Nanobody variants against the twitching motility protein PilT

The binder covers a mostly helical surface of the bacterial twitching motility protein PilT, where nonpolar side chains lie alongside acidic residues and neighbouring loops. All structures here are computed, and every effect on binding comes from a prediction of the interface, with nothing measured.

Target sequence: MLLLDTHVLVWLDEGSHRLGANALQAIIESLPAGQLGVATISFWEIAMLIEKNRLTMQTALDVWRSDLLQAGLVEFPLQGTTALRAGQLQMFHGDPADRIIVATAIENGATLVTADEKILSWVPLQQKIDARL

Starting nanobody sequence: AVQLQASGGGFVQPGGSLRLSCAASGFTFELTRDGWFRQAPGKEREFVSSIISNTDYTNYADSVKGRFTISRDNSKNTVYLQMNSLRAEDTATYYCAKADGLSFSRRNLYWGQGTQVTVSS

Predicted complex (target, then binder):
């Protein structure tokens, strides 16, 4: 099971070559098995980026989310236990959304796909893939 | 350069069948979503069907479910739409589309030229 960080989801959706070949291959193998997921908080982050004019979307965000789920992406809901774990991560210096995504990966035994160096360097998360490689 | 060529349209009586083809070239991203859209005169272009590359993951508009089947031949880089039990309301210009990645709503969406399907007595 793979969990995509928010920027990886955006890179995948754009067909961006910033997404490395190893990460892309893992994603391609996971999608038909129903093993490719995203945390609900990532859609909140994308909505905030659009509000701040840092991301442009040609369709309604709700339509875009529905399209992705229909393509086989699995959404991991934000549960209260996830929120508590995210707040309690030790020696992790990511923002609140990063904490929630990391906690989601841990609670679901998922491998987090990310290019964020704060996440990649955080030792207690062992199941991770550098999205650039 | 990405090029899509749609073909296989024609005239058919109600209840008949047609098979559309969309040959693609020039793609550089491995994960793609291929689809069919249609546009009747005076109407907006509407979604018909899609398939994710190298998968069995397909989607259909409610109006065509059970009658149309999308498929892909990866060796020929070609997407097919098998249209059965055709009705007059299926009369439209059919367009194939291809997106790098999972979504038709982003900038990497490519369109083929249309092929006309006419269903009439």
């Amino acid at each position: 099971m793979l969990l995509l960080d928010t920027h990886v989801l955006v890179w995948l959706d754009e067909g961006s070559h910033r997404l490395g070949a190893n990460a892309l291959q893992a994603i391609i193998e996971s999608l038909p098995a129903g093993q490719l997921g995203v945390a609900t908080i990532s859609f909140w982050e994308i909505a905030m980026l659009i509000e701040k004019n840092r991301l442009t979307m040609q369709t309604a965000l709700d339509v875009w989310r529905s399209d992705l789920l229909q393509a086989g992406l699995v959404e991991f809901p934000l549960q209260g236990t996830t929120a508590l774990r995210a707040g309690q991560l030790q020696m992790f210096h990511g923002d609140p959304a990063d904490r929630i995504i990391v906690a989601t990966a841990i609670e679901n035994g998922a491998t987090l796909v990310t290019a964020d160096e704060k996440i990649l360097s955080w030792v207690p998360l062992q199941q991770k893939i550098d999205a650039r490689l | 350069a990405v090029q899509l060529q749609a073909s296989g349209g024609g005239f058919v009586q109600p209840g008949g069948s047609l098979r559309l083809s969309c040959a693609a070239s020039g793609f550089t991203f491995e994960l793609t979503r291929d689809g069919w859209f249609r546009q009747a005169p005076g109407k907006e272009r509407e979604f018909v069907s899609s398939i994710i590359s190298n998968t069995d993951y397909t989607n259909y508009a409610d109006s065509v479910k059970g009658r149309f089947t999308i498929s892909r031949d990866n060796s020929k880089n070609t997407v097919y739409l098998q249209m059965n039990s055709l009705r007059a309301e299926d009369t439209a210009t059919y367009y194939c589309a291809k997106a790098d990645g999972l979504s038709f709503s982003r900038r990497n969406l490519y369109w083929g030229q249309g092929t006309q399907v006419t269903v009439s007595s």

Numbering is sequential along each chain and follows no antibody scheme. In the starting design, CDR1 lies against target Leu12, Gly15, Leu24 and Ile28, while CDR2 covers target Pro32 and Gln70 to Gly72. CDR3 reaches target Leu12, Trp64 and Leu68, along with the acidic Asp13, Glu14 and Asp67. Each variant is made from the running best and compared with it.

1. Honestly, the R33K/G101D variant looks like a large step backward in predicted binding. Beforehand, binder Arg33 forms a salt bridge with target Asp67, and binder Gly101 just grazes target Leu12. The variant cannot be placed reliably, so its contacts are unknown. Lysine keeps the charge but lacks arginine's hydrogen-bonding geometry, and aspartate brings an acid near a leucine and the target's own acids. Either replacement could be responsible, and neither is kept.

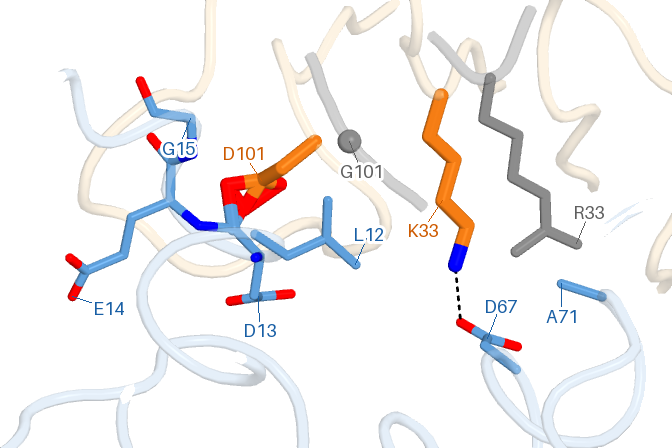
R33K/G101D near target Leu12, Asp13 and Asp67, with old side chains in gray, new ones in orange and target residues in blue. Only one of the repeated predictions is pictured each time, with dashes for its possible hydrogen bonds; some don't hold up in repeat predictions, and the text doesn't count them.

2. The G101K variant is predicted to show much weaker binding than the running best. The faint contact of binder Gly101 with target Leu12 gives way to a complex with no dependable arrangement. A positive charge might seem suited to the nearby target Asp13, so the result suggests that this position lacks room for a long side chain or needs glycine's backbone freedom. The starting design stays.

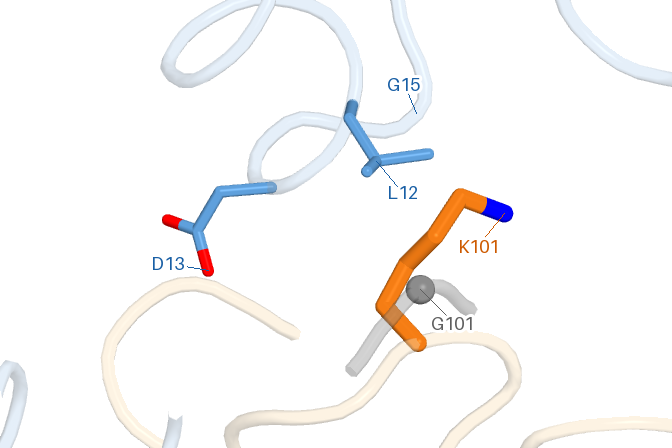
G101K with target Leu12, Asp13 and Gly15.

3. The binder with L31Y/S105Y is a weaker predicted hit than the running best. Binder Leu31 originally rests on target Leu12, and binder Ser105 on target Thr59 and Trp64. Both replacements add a bulky ring, but the modelled complex is too uncertain to show where either goes or which does the harm. The pair is dropped.

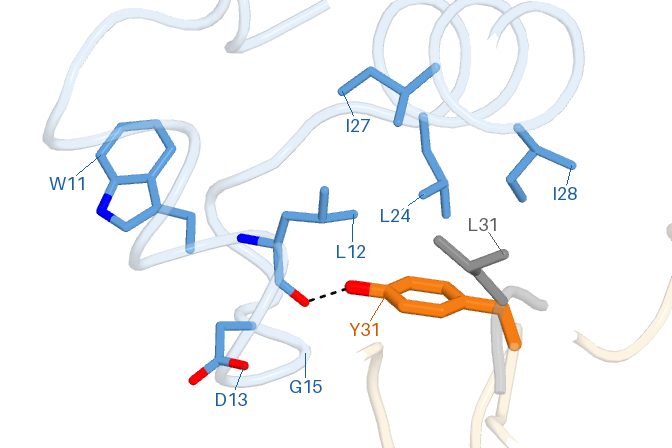
L31Y with target Leu12, Leu24 and Ile28.

4. Y57I likely makes the nanobody a tighter binder than the running best, as modelled. Binder Tyr57 in CDR2 lies along target Gln70, Ala71 and Gly72, whereas Ile57 keeps Ala71 and reaches target Leu31 and Pro32. A branched hydrocarbon plausibly fits this nonpolar cluster better than a long ring with a polar tip. Elsewhere, binder Asn59 settles against target Gln70, and binder Ser103 gains hydrogen bonds to target Asp13 and Trp64. Y57I is carried forward.

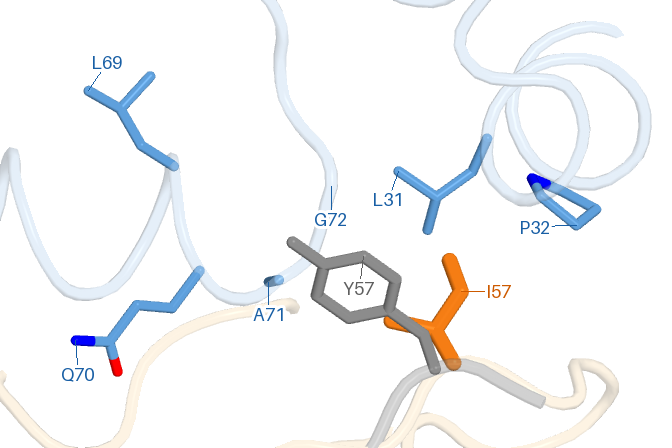
Y57I with target Leu31, Pro32, Gln70 and Ala71.

5. Introduced into the binder, L31W/D100H gives a predicted affinity that is severely compromised. In the running best, binder Leu31 sits against target Leu12 and Ile28, while binder Asp100 only brushes target Asp13 to Gly15. No trustworthy placement emerges for the variant. Tryptophan may overfill the space that leucine occupies, though its effect cannot be separated from the histidine's. Neither replacement is kept.

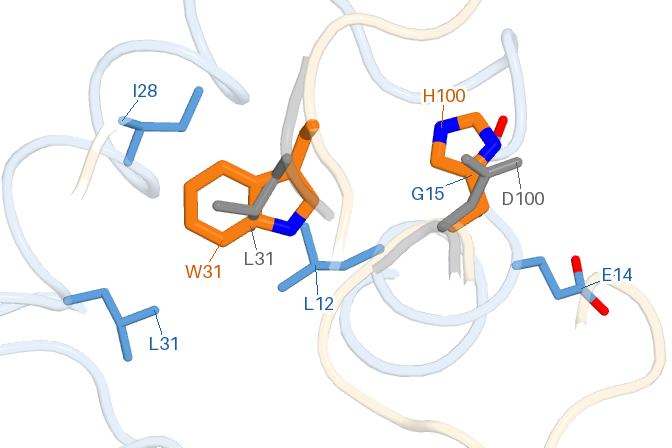
L31W/D100H with target Leu12, Glu14, Gly15 and Ile28.

6. The T28N variant honestly looks like a wash in the prediction. Binder Thr28 in CDR1 makes only glancing contact with target His17, and Asn28 does the same. Exchanging small polar side chains at the rim probably changes little that the target encounters. The running best retains threonine.

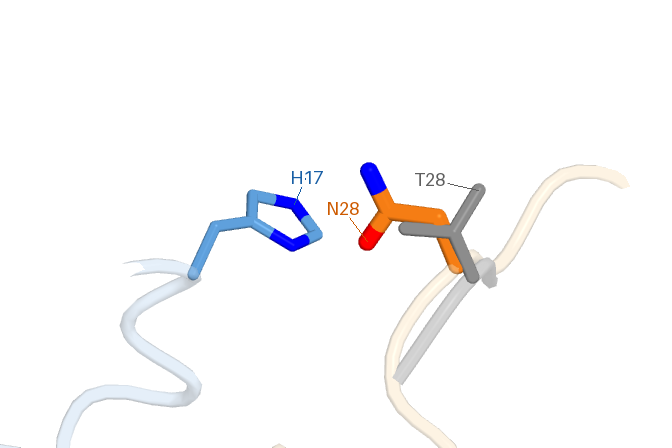
T28N beside target His17.

7. The L102A/S103F variant is expected to show far weaker binding than the running best. Binder Leu102 normally nestles among target Leu12, Leu68 and Ala71, and binder Ser103 hydrogen-bonds to target Asp13 and Trp64 while touching Asp67. The variant has no reliable bound position. Alanine removes much of a hydrophobic side chain, and phenylalanine puts a large ring in place of a hydroxyl, so either could unseat CDR3. Both are discarded.

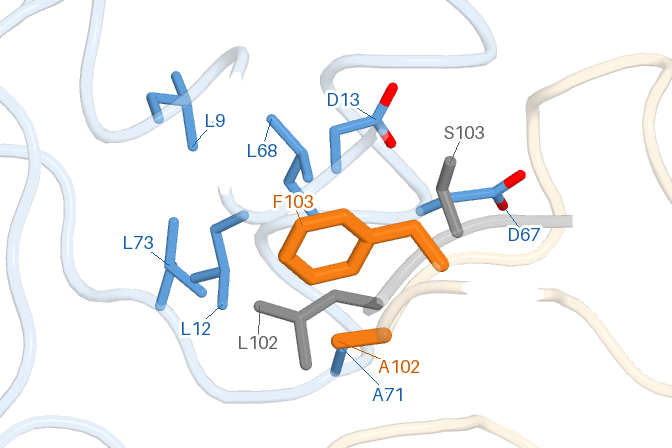
L102A/S103F with target Leu12, Asp13, Asp67, Leu68 and Ala71.

8. With S103T, the binder is a stronger predicted hit than the running best. Binder Thr103 keeps serine's backbone and side-chain hydrogen bonds to target Asp13, and its packing extends from target Asp67 to Asp13, Trp64 and Leu68. The hydrogen bond to Trp64 goes, as does the salt bridge between binder Arg106 and target Asp13. The added methyl group appears to fill enough space to outweigh those losses. S103T joins Y57I in the running best.

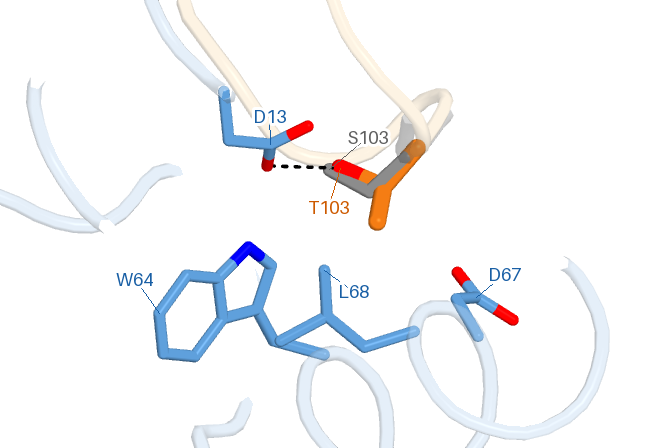
S103T with target Asp13, Trp64, Asp67 and Leu68.

9. I57Y is predicted to make the nanobody a much looser binder than the running best. The restored tyrosine leaves target Leu31 and returns to target Gln70, Ala71 and Gly72, hydrogen-bonding to the Gln70 backbone. Binder Arg33 and Phe104 gain polar contacts with target Asp67, and binder Ile52 meets target Leu31. However, binder Leu102 loses its hold on target Asp13 and Ala71, and binder Asp100 leaves target Gly15. Together with variant 4, this suggests that isoleucine helps seat CDR3 as well as its own loop. Ile57 stays.

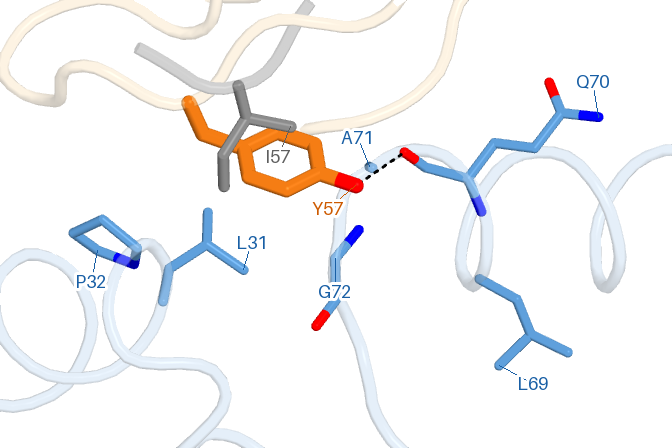
I57Y with target Leu31, Gln70, Ala71 and Gly72.

10. Placed in the binder, D100T gives a computed affinity that is reduced. Binder Asp100 leans on target Gly15, whereas Thr100 hydrogen-bonds to the backbone of target Glu14. Binder Arg106 regains its salt bridge with target Asp13, and binder Ile52 loses contact with target Ala71. Removing an acid near two target acids might look helpful, and the contacts do not clearly explain the decline. Asp100 is retained.

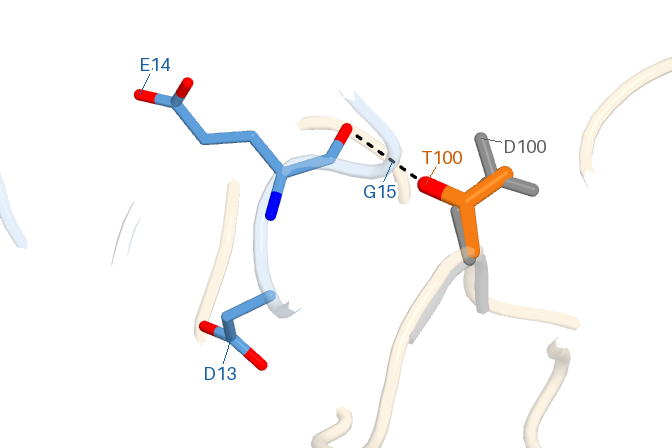
D100T with target Asp13, Glu14 and Gly15.

11. Frankly, the L102D variant looks like a major setback for predicted binding. Binder Leu102 contacts target Leu12, Leu68 and Ala71 and makes a backbone hydrogen bond to target Asp13. With aspartate, the binder finds no convincing placement. The likely cost is that of burying a charge among nonpolar groups, close to another acid. Leucine stays.

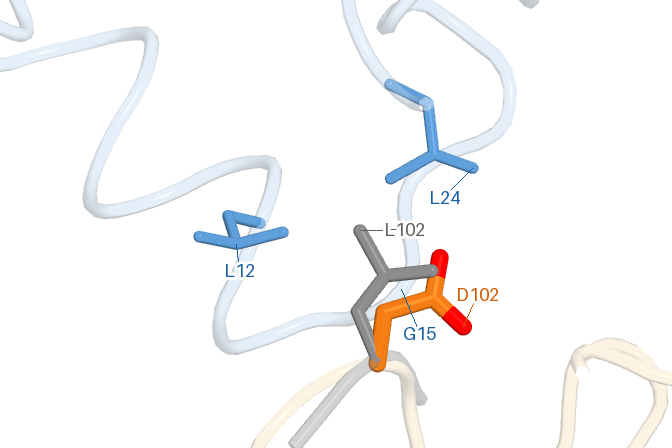
L102D with target Leu12, Gly15 and Leu24, the old binder laid onto the new pose.

12. The S105Y/R106T variant is expected to show stronger binding than the running best. Binder Ser105 hydrogen-bonds to target Thr59 and Asp67 and touches Trp64, while Tyr105 spreads across target Thr59, Val63 and Asp67. Binder Arg106 has a salt bridge to target Glu14 and contacts with target Asp13, Thr56 and Met57, which Thr106 exchanges for a hydrogen bond to the Asp13 backbone. Target Asp67 also gains a salt bridge from binder Arg33 and a backbone hydrogen bond from binder Phe104. Better seating around Asp67 may explain the gain, but neither replacement can be credited alone. Both are carried forward.

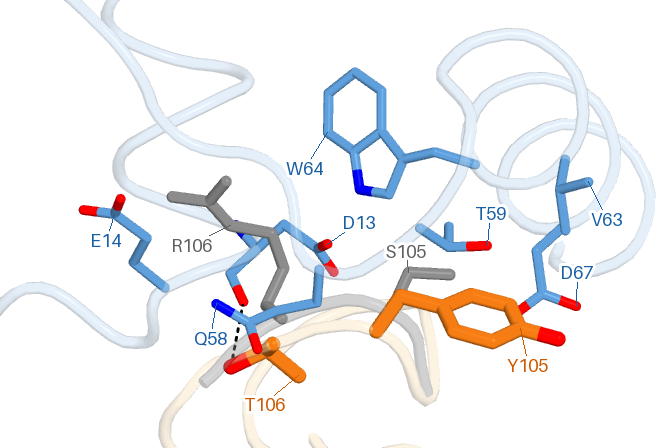
S105Y/R106T with target Asp13, Glu14, Thr59, Val63 and Asp67.

13. The binder with T106H comes out as a weaker predicted hit than the running best. Binder His106 presses against target Asp13, Glu14 and Met57 but lacks threonine's hydrogen bond to the Asp13 backbone. Binder Thr103 gains a hydrogen bond to target Trp64. A compact side chain that bonds to the backbone seems to suit this spot better than a ring with broader contact. Thr106 stays.

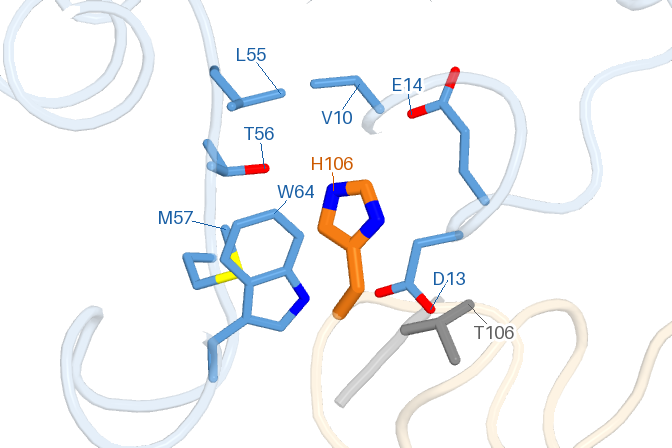
T106H with target Asp13, Glu14, Met57 and Trp64.

14. L31S likely makes the nanobody a far looser binder than the running best, by prediction. Binder Leu31 bridges target Leu12 and Ile28, whereas Ser31 holds no lasting contact. Its neighbours suffer too: binder Phe29 loses target Gly15 and Leu24, and binder Glu30 loses target Ile28. The leucine apparently anchors CDR1 in a way that a small polar residue cannot, and it is retained.

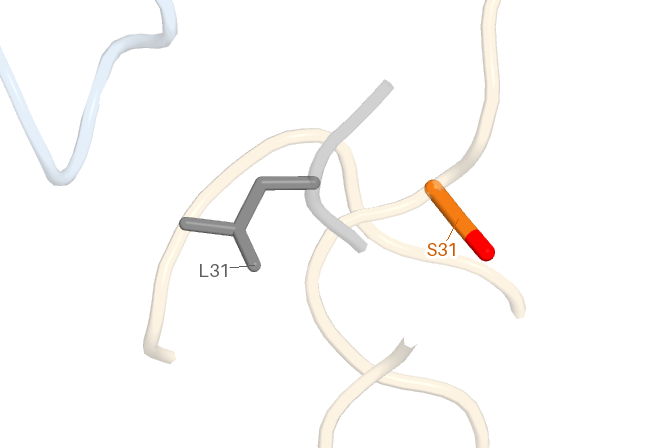
L31S with the old binder laid onto the new pose and no target residue near enough to draw.

15. Introduced into the binder, R33Y gives a modelled affinity that is sharply reduced. Binder Arg33 grips target Asp67 through a salt bridge and a hydrogen bond to its backbone, while Tyr33 finds no consistent partner. Binder Asn59, Leu102 and Phe104 also lose contacts with target Gln70, Ala71 and Asp67, respectively. A neutral ring presumably cannot replace arginine's reach and charge against this helix. The replacement is dropped.

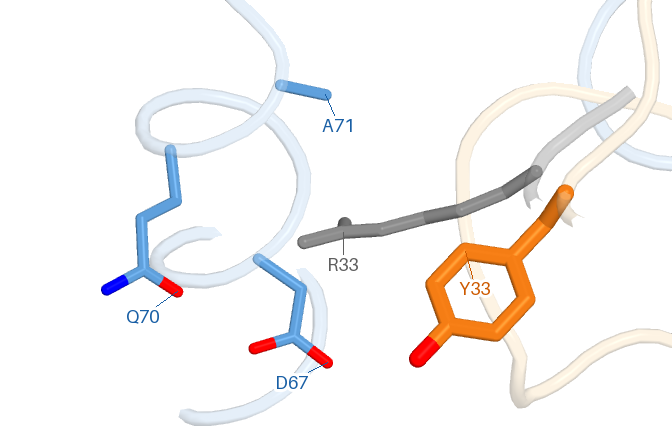
R33Y with target Asp67, Gln70 and Ala71.

The best design overall is variant 12, which carries Y57I/S103T/S105Y/R106T. Its predicted binding ranks far above that of the starting design, although its interface is modelled with only moderate confidence.

Final sequence: AVQLQASGGGFVQPGGSLRLSCAASGFTFELTRDGWFRQAPGKEREFVSSIISNTDITNYADSVKGRFTISRDNSKNTVYLQMNSLRAEDTATYYCAKADGLTFYTRNLYWGQGTQVTVSS

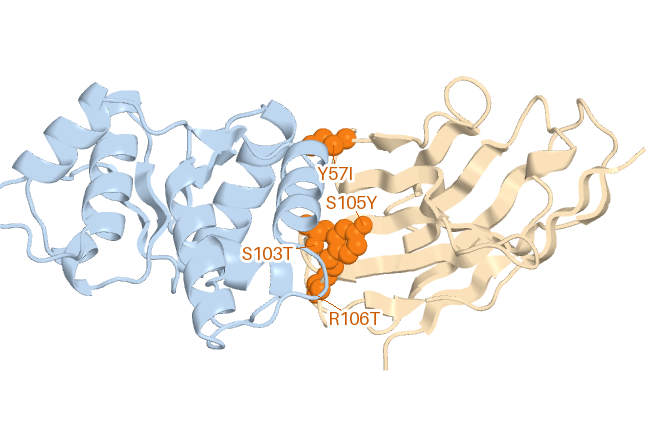
The whole final complex, with the target in pale blue, the binder in pale orange and the side chains that differ from the start as orange spheres.

Against this surface, the predictions favor aliphatic anchors in all three binder loops: Leu31 on target Leu12 and Ile28, Ile57 on target Leu31, Pro32 and Ala71, and Leu102 among target Leu12, Leu68 and Ala71. They also favor well-placed partners for the target's acids. Binder Arg33 and the Phe104 backbone engage target Asp67, and binder Thr103 offers a hydroxyl to target Asp13 while fitting against Trp64 and Leu68. Binder Arg107 pairs with target Glu14, though no variant tests it. An aromatic residue at binder position 105 and a small polar one at 106 are favored as a pair.

On the binder, the predictions argue against serine at 31, tyrosine at 33 or 57, threonine at 100, a charge at 101 or 102, and histidine at 106. Large rings at 31 and 103 are suspect too, but appear only alongside other replacements. Position 28, at the rim, tolerates a conservative change.